# Side-chain changes in a minibinder for a DUF4286 protein

The target was a DUF4286 domain-containing protein from Rikenellaceae, possibly just one domain of the full protein. Its binding site lay mostly on β-strands, with a few helix and loop residues contributing.

Target sequence: MYIYNTSFMVEAPVHDRWLALVRDKYIPFLKKEGFDRITLSRILSPETAGQLTYSLQVRVAEIPDYQRLDGELFAEYETIASGLFDGQVLHFATLMKVIEE

Starting minibinder, 92 residues: PKIEMNAVQIGDNIFIHIPIEDDEGRRYTILVKMKADKRIVGVALTILLAYILAGQDPQNAELTVNLASKSPILDFVEKTAHEVLEKIRAAN

Structure prediction before any mutation:
Amino acid sequence: MYIYNTSFMVEAPVHDRWLALVRDKYIPFLKKEGFDRITLSRILSPETAGQLTYSLQVRVAEIPDYQRLDGELFAEYETIASGLFDGQVLHFATLMKVIEE
Amino acid sequence: PKIEMNAVQIGDNIFIHIPIEDDEGRRYTILVKMKADKRIVGVALTILLAYILAGQDPQNAELTVNLASKSPILDFVEKTAHEVLEKIRAAN
Repeated sequence: MYIYNTSFMVEAPVHDRWLALVRDKYIPFLKKEGFDRITLSRILSPETAGQLTYSLQVRVAEIPDYQRLDGELFAEYETIASGLFDGQVLHFATLMKVIEE
Repeated sequence: PKIEMNAVQIGDNIFIHIPIEDDEGRRYTILVKMKADKRIVGVALTILLAYILAGQDPQNAELTVNLASKSPILDFVEKTAHEVLEKIRAAN
């Protein structure tokens, strides 16, 4: 069992638009592609320079599922988001193996 | 904890392989992928080290950074990782 985590650092002016895009476009796309174990969370930490941090976690059973998520499916997020945020949304990905739950 | 960061730049991306041994001897690994961008590096390393050091003794932390390629952004990864650890130590 693995978790594909994408952390998003979202500047306040684009926050509502970015959140709507993720909730209304990207997450439904992932569900359509067969990934229905999704958790979107805001990370509650001290604010830095007007940014809000989100965690989008997708639980997957196998490494090929991670490879699809990190590849062609994340490319769809990039397509949907293209030109909308002008560098005001940063991201990075972390692959985690579930040891205990 | 013992923290080893093995970083490489491939094109516009940085990959970091982070084997960890925590203060209780438990071993795990984090694989990180990000764009080769100083702003992203700064935020990502801050979040990652805060996560790794949660429930650990930062004064006892051993951080080693190994760079598998030569690039200005990887030099920044190394510098920033050490600076973030020092900030966490100072806050505790």

The binder's third strand paired with the target through backbone hydrogen bonds to A93 and L95, while its first helix rested against target M9, L90 and F92. All structures and outcomes here were computed predictions about that interface, not measurements.

1. The first design made the change V43F in the binder's first helix, and what this did to predicted binding was strengthen it greatly. Valine had reached only target M9, whereas phenylalanine met S7, F8, M9, T53 and F92. The broad ring probably filled space that valine left empty, and this design became the running best.

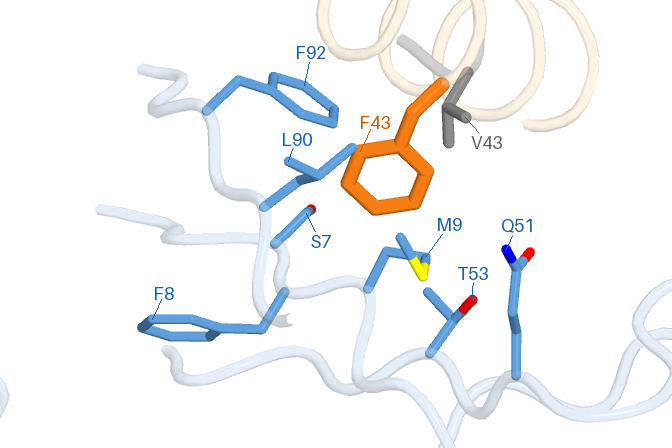
V43F, with the old side chain in gray, the new one in orange, and target residues including S7, M9, T53 and F92 in blue. Here and below, any dashes link polar atoms that lie close in one sampled model; the description keeps to bonds found in a majority of the models.

2. The predicted effect of R39W, in the same helix, was strongly negative. Arginine had formed a salt bridge with target E11, hydrogen-bonded to the G87 backbone and leaned on L90. Tryptophan merely grazed L90, and its rigid bulk may have been hard to accommodate. R39 stayed.

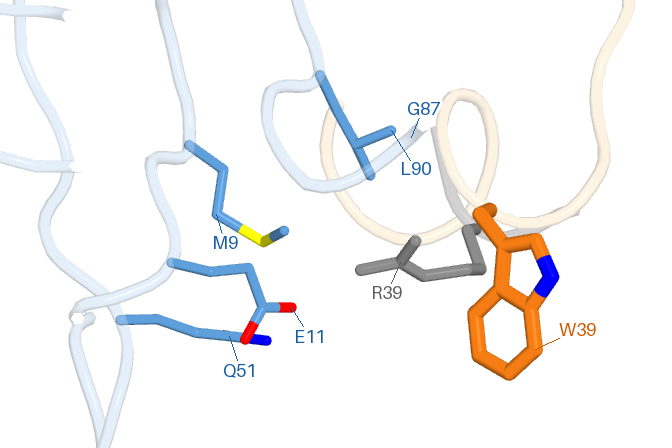
R39W near target E11, G87 and L90.

3. Checked in silico, I30R on the binder's third strand looked like an upgrade. Isoleucine had touched target T94, and arginine extended to M96 as well, although binder V32 lost its contact with T94. The longer side chain's reach may explain the gain, and the change was kept.

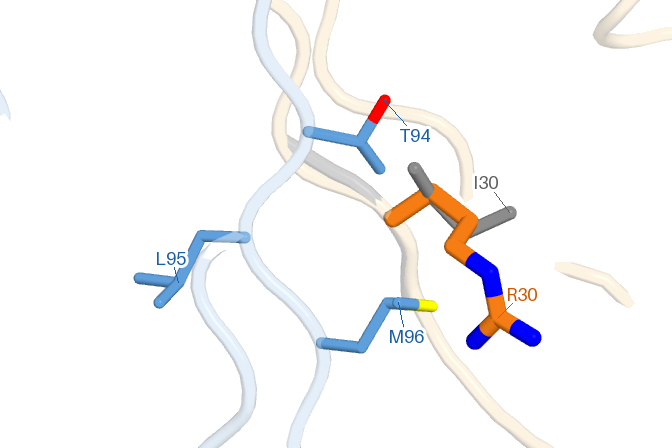
I30R beside target T94, L95 and M96.

4. Swapping in L48F on the first helix left a weaker predicted binder. Leucine had sat against target F92, but phenylalanine found no lasting partner, and binder L31 stopped nestling against target L95. The larger ring apparently fitted poorly, and it was dropped.

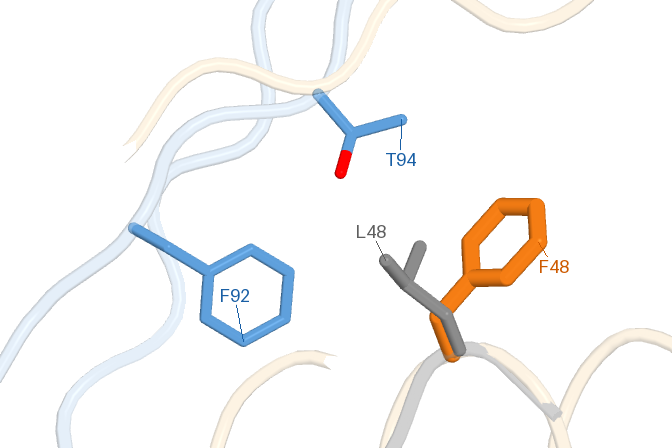
L48F with target F92 and T94.

5. Predicted binding by the design combining T29E on the strand with L48E on the helix surpassed that of the running best. E48 preserved the contact with target F92 and added T94, including a hydrogen bond that leucine's side chain could not make. Binder position 29 went from brushing target L95 to brushing L95 and M96. The hydrogen bond is a plausible contributor, but neither change was tested alone. Both were carried forward.

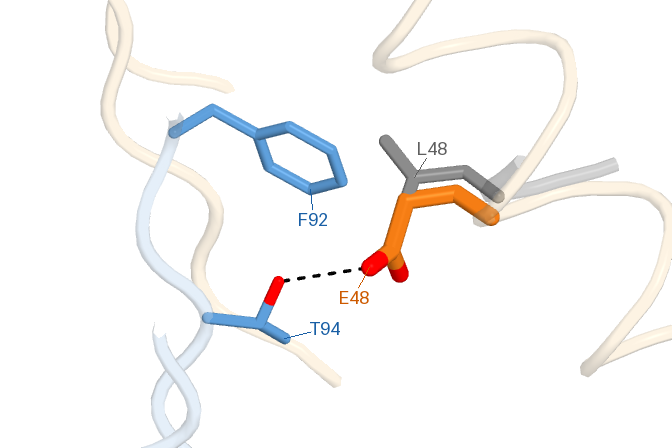
L48E with target F92 and T94.

6. Together, L31N on the strand and R39L on the helix left predicted binding about as it was. N31 retained the backbone hydrogen bond to target L95. L39 gave up the links to target E11 and G87 and only skimmed L90, suggesting that those polar contacts were dispensable. Neither change was kept.

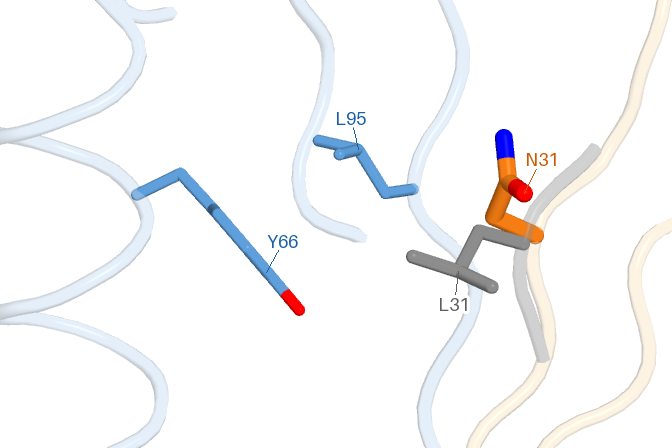
L31N near target Y66 and L95.

7. The computed effect of R27K, early in the third strand, was neutral. Neither positively charged side chain engaged the target consistently. Binder L31 settled back against target L95 without evident benefit, and R27 stayed.

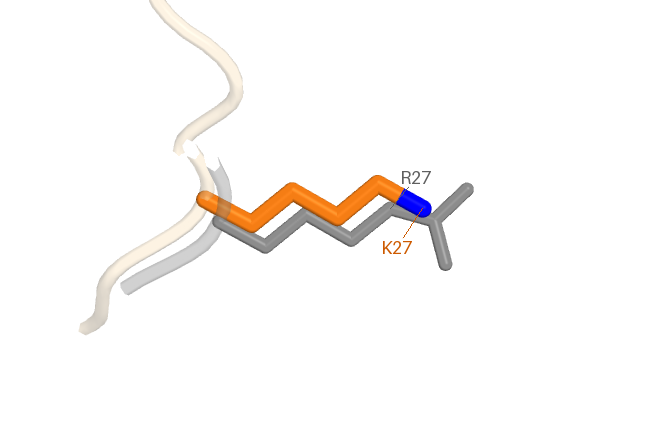
R27K, with no target residue near enough to draw.

8. In silico, Y28S on the same strand looked like a wash. Tyrosine had only glanced off target I99, so probably little was lost when the smaller serine fell out of contact. The running best stood.

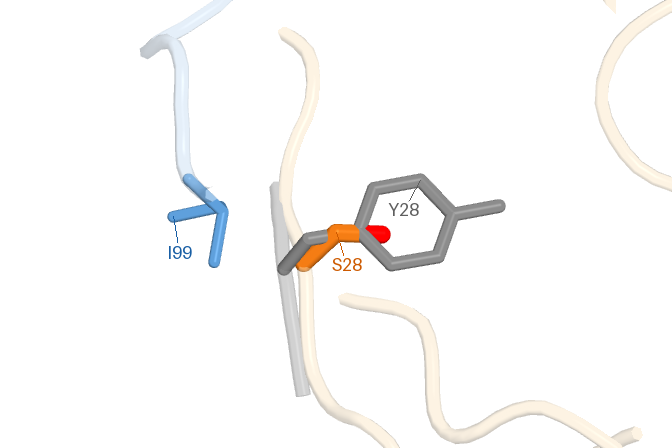
Y28S near target I99.

9. Swapping in L31Q on the strand and I40L on the helix gave an about equally good predicted binder. Q31 held the backbone bond to target L95, and L40 added target H91 to the existing L90 contact. Binder T46, A50 and I88 also met target E47. These extra contacts brought no clear gain, and the pair was set aside.

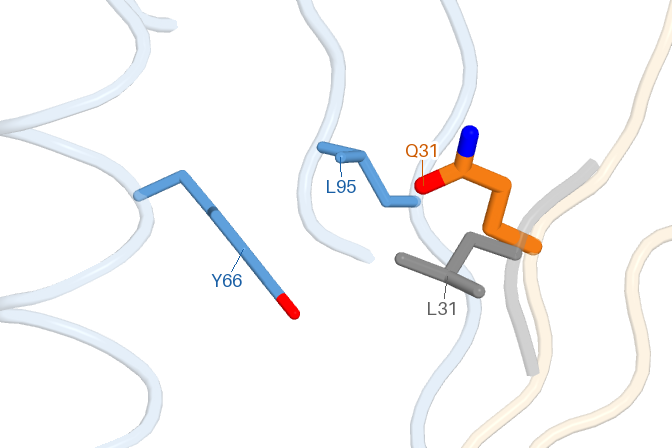
L31Q near target Y66 and L95.

10. Modelled binding by the R39N design resembled that of the running best, which stayed in place. Like tryptophan, asparagine lost the bonds to target E11 and G87 and scarcely reached L90. Tryptophan's penalty therefore more likely came from its size or shape than from the missing salt bridge.

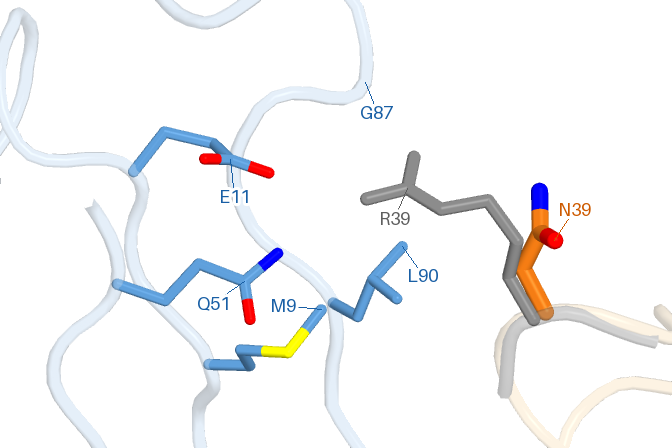
R39N near target E11, G87 and L90.

11. What N60P did to predicted binding was leave it essentially unchanged. This binder loop position had no regular contact with the target before or after. The loop seemed to tolerate proline's restricted backbone, but the change was not kept.

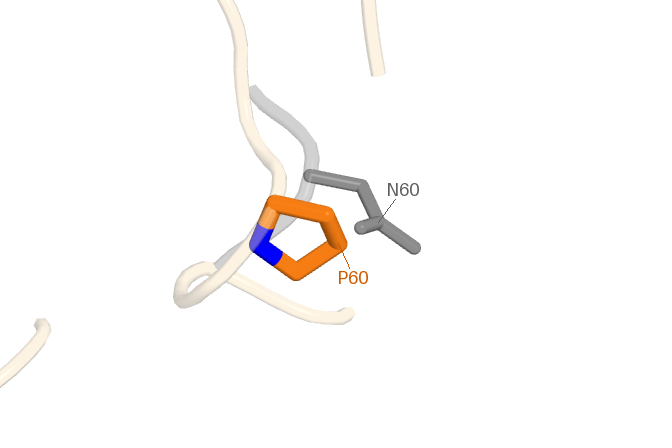
N60P, with no target residue within drawing range.

12. The predicted effect of R30Q on the strand plus A44L on the helix was strongly negative. Q30 still touched target T94 and M96, and L44 still touched F92. Around them, binder M34 gained contact with F92 as V32 lost it, and binder E48 no longer pressed against T94. Leucine may have crowded a spot sized for alanine, but losing arginine could also have mattered. Both changes were discarded.

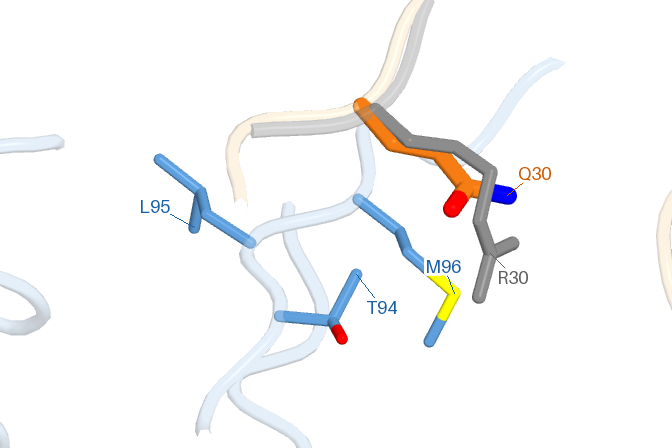
R30Q beside target T94, L95 and M96.

13. Checked computationally, I47T in the first helix came out about even. Threonine, branched like isoleucine but smaller and polar, maintained the contact with target F92, which was apparently enough. I47 remained.

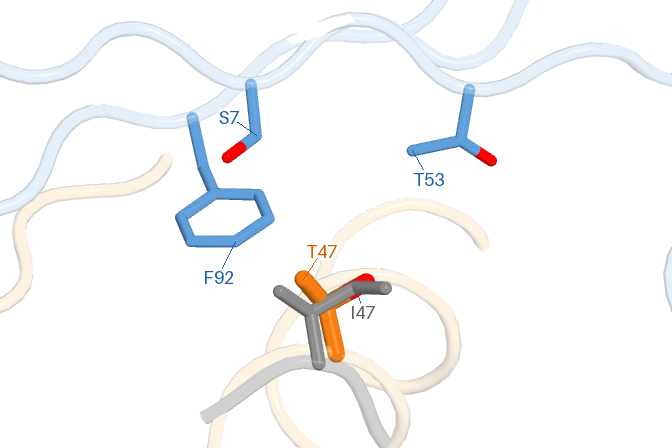
I47T with target S7, T53 and F92.

14. Swapping in I40V on that helix left a comparable predicted binder. Valine is one carbon smaller yet still offered target L90 a hydrophobic surface. The running best kept I40.

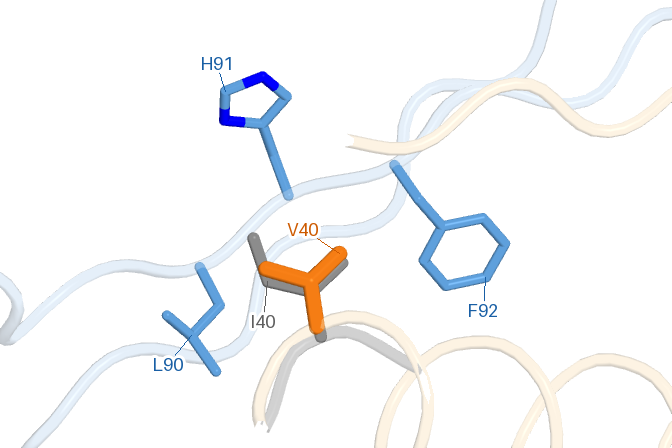
I40V beside target L90, H91 and F92.

15. Predicted binding by the L31V design was close to that of the running best. The strand's hydrogen bond to target L95 survived again, as expected for a bond between backbone atoms. L31 stayed.

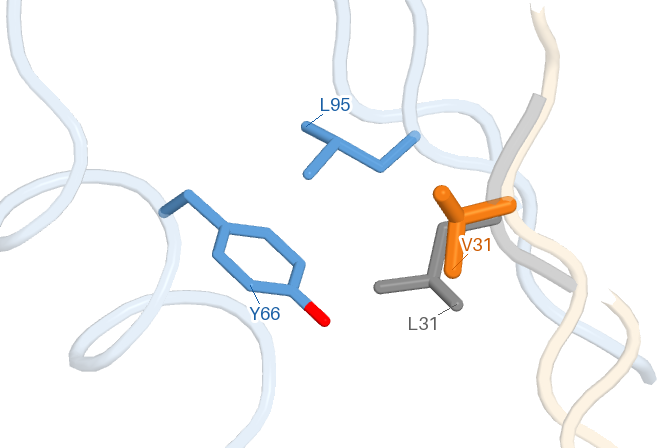
L31V near target Y66 and L95.

16. The paired strand changes R26K and L31K did little to modelled binding. K26 lost arginine's faint contacts with target I99 and E100, while K31 preserved the backbone bond to L95. Neither side chain seemed to bear much load, and neither change was adopted.

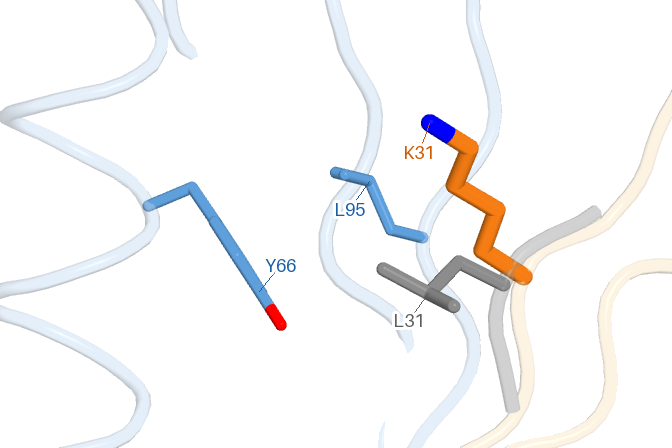
L31K near target Y66 and L95.

17. The predicted effect of R26K alone was neutral. Arginine had brushed target I99 and E100, and lysine, with the same charge, brushed only E100. That fitted a peripheral role, and R26 remained.

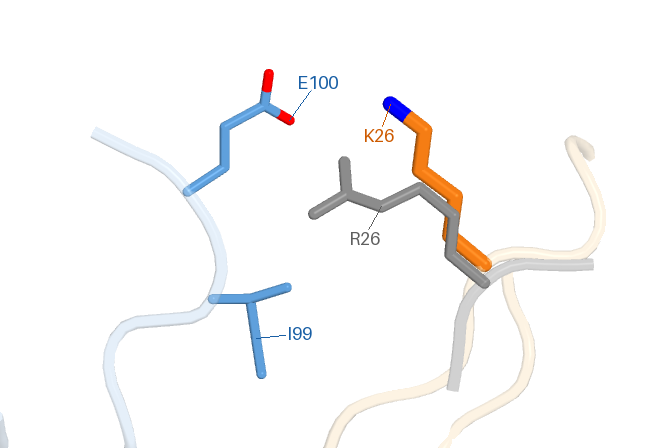
R26K near target I99 and E100.

18. In silico, K33Y on the third strand looked like a major downgrade. Lysine had lain against target D70, formed a salt bridge with it and shared a backbone hydrogen bond with A93. Tyrosine held none of these, and the binder shifted on the target. Lost charge, added bulk or both could have been responsible. K33 stayed.

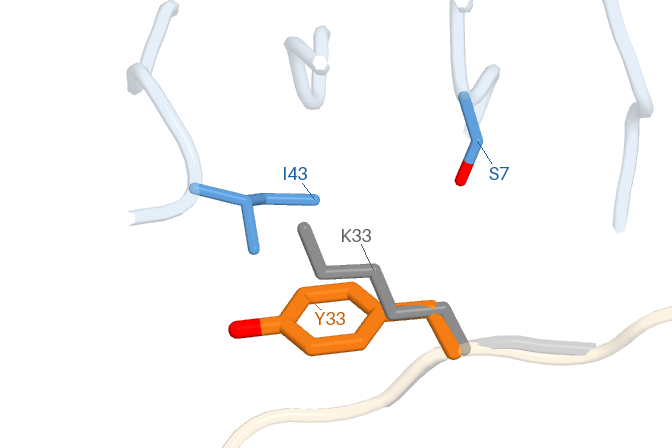
K33Y, with the old binder laid onto the new pose and target S7 and I43 drawn.

The best design overall was design 5, carrying T29E, I30R, V43F and L48E. Its predicted binding was far better than that of the start, and its interface was modelled with confidence.

Final sequence: PKIEMNAVQIGDNIFIHIPIEDDEGRRYERLVKMKADKRIVGFALTIELAYILAGQDPQNAELTVNLASKSPILDFVEKTAHEVLEKIRAAN

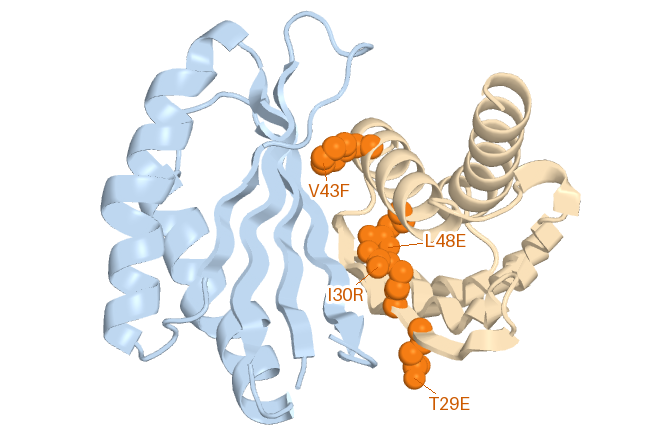
The final complex, with the target in pale blue, the binder in pale orange and side chains that differ from the start as orange spheres.

Against this target, the predictions favored a binder that paired a strand with target A93 and L95 and used a helix to cover the hydrophobic patch of M9, L90 and F92. On that helix, the clearest preference was for phenylalanine over valine at position 43. The best design also placed a small alanine at 44 against target F92 and a glutamate at 48 bonded to target T94, the latter introduced together with E29. On the binder's strand, the predictions favored a long arginine at 30, spanning target T94 and M96, and a positive lysine at 33, facing target D70.

Binder positions 26, 27, 28, 31, 40, 47 and 60 tolerated the replacements tried, and 39 accepted leucine or asparagine. The changes to avoid, according to the predictions, were tryptophan at 39, phenylalanine at 48, tyrosine at 33 and the combination of R30Q with A44L. Of the places where an aromatic ring was added, only position 43 rewarded it.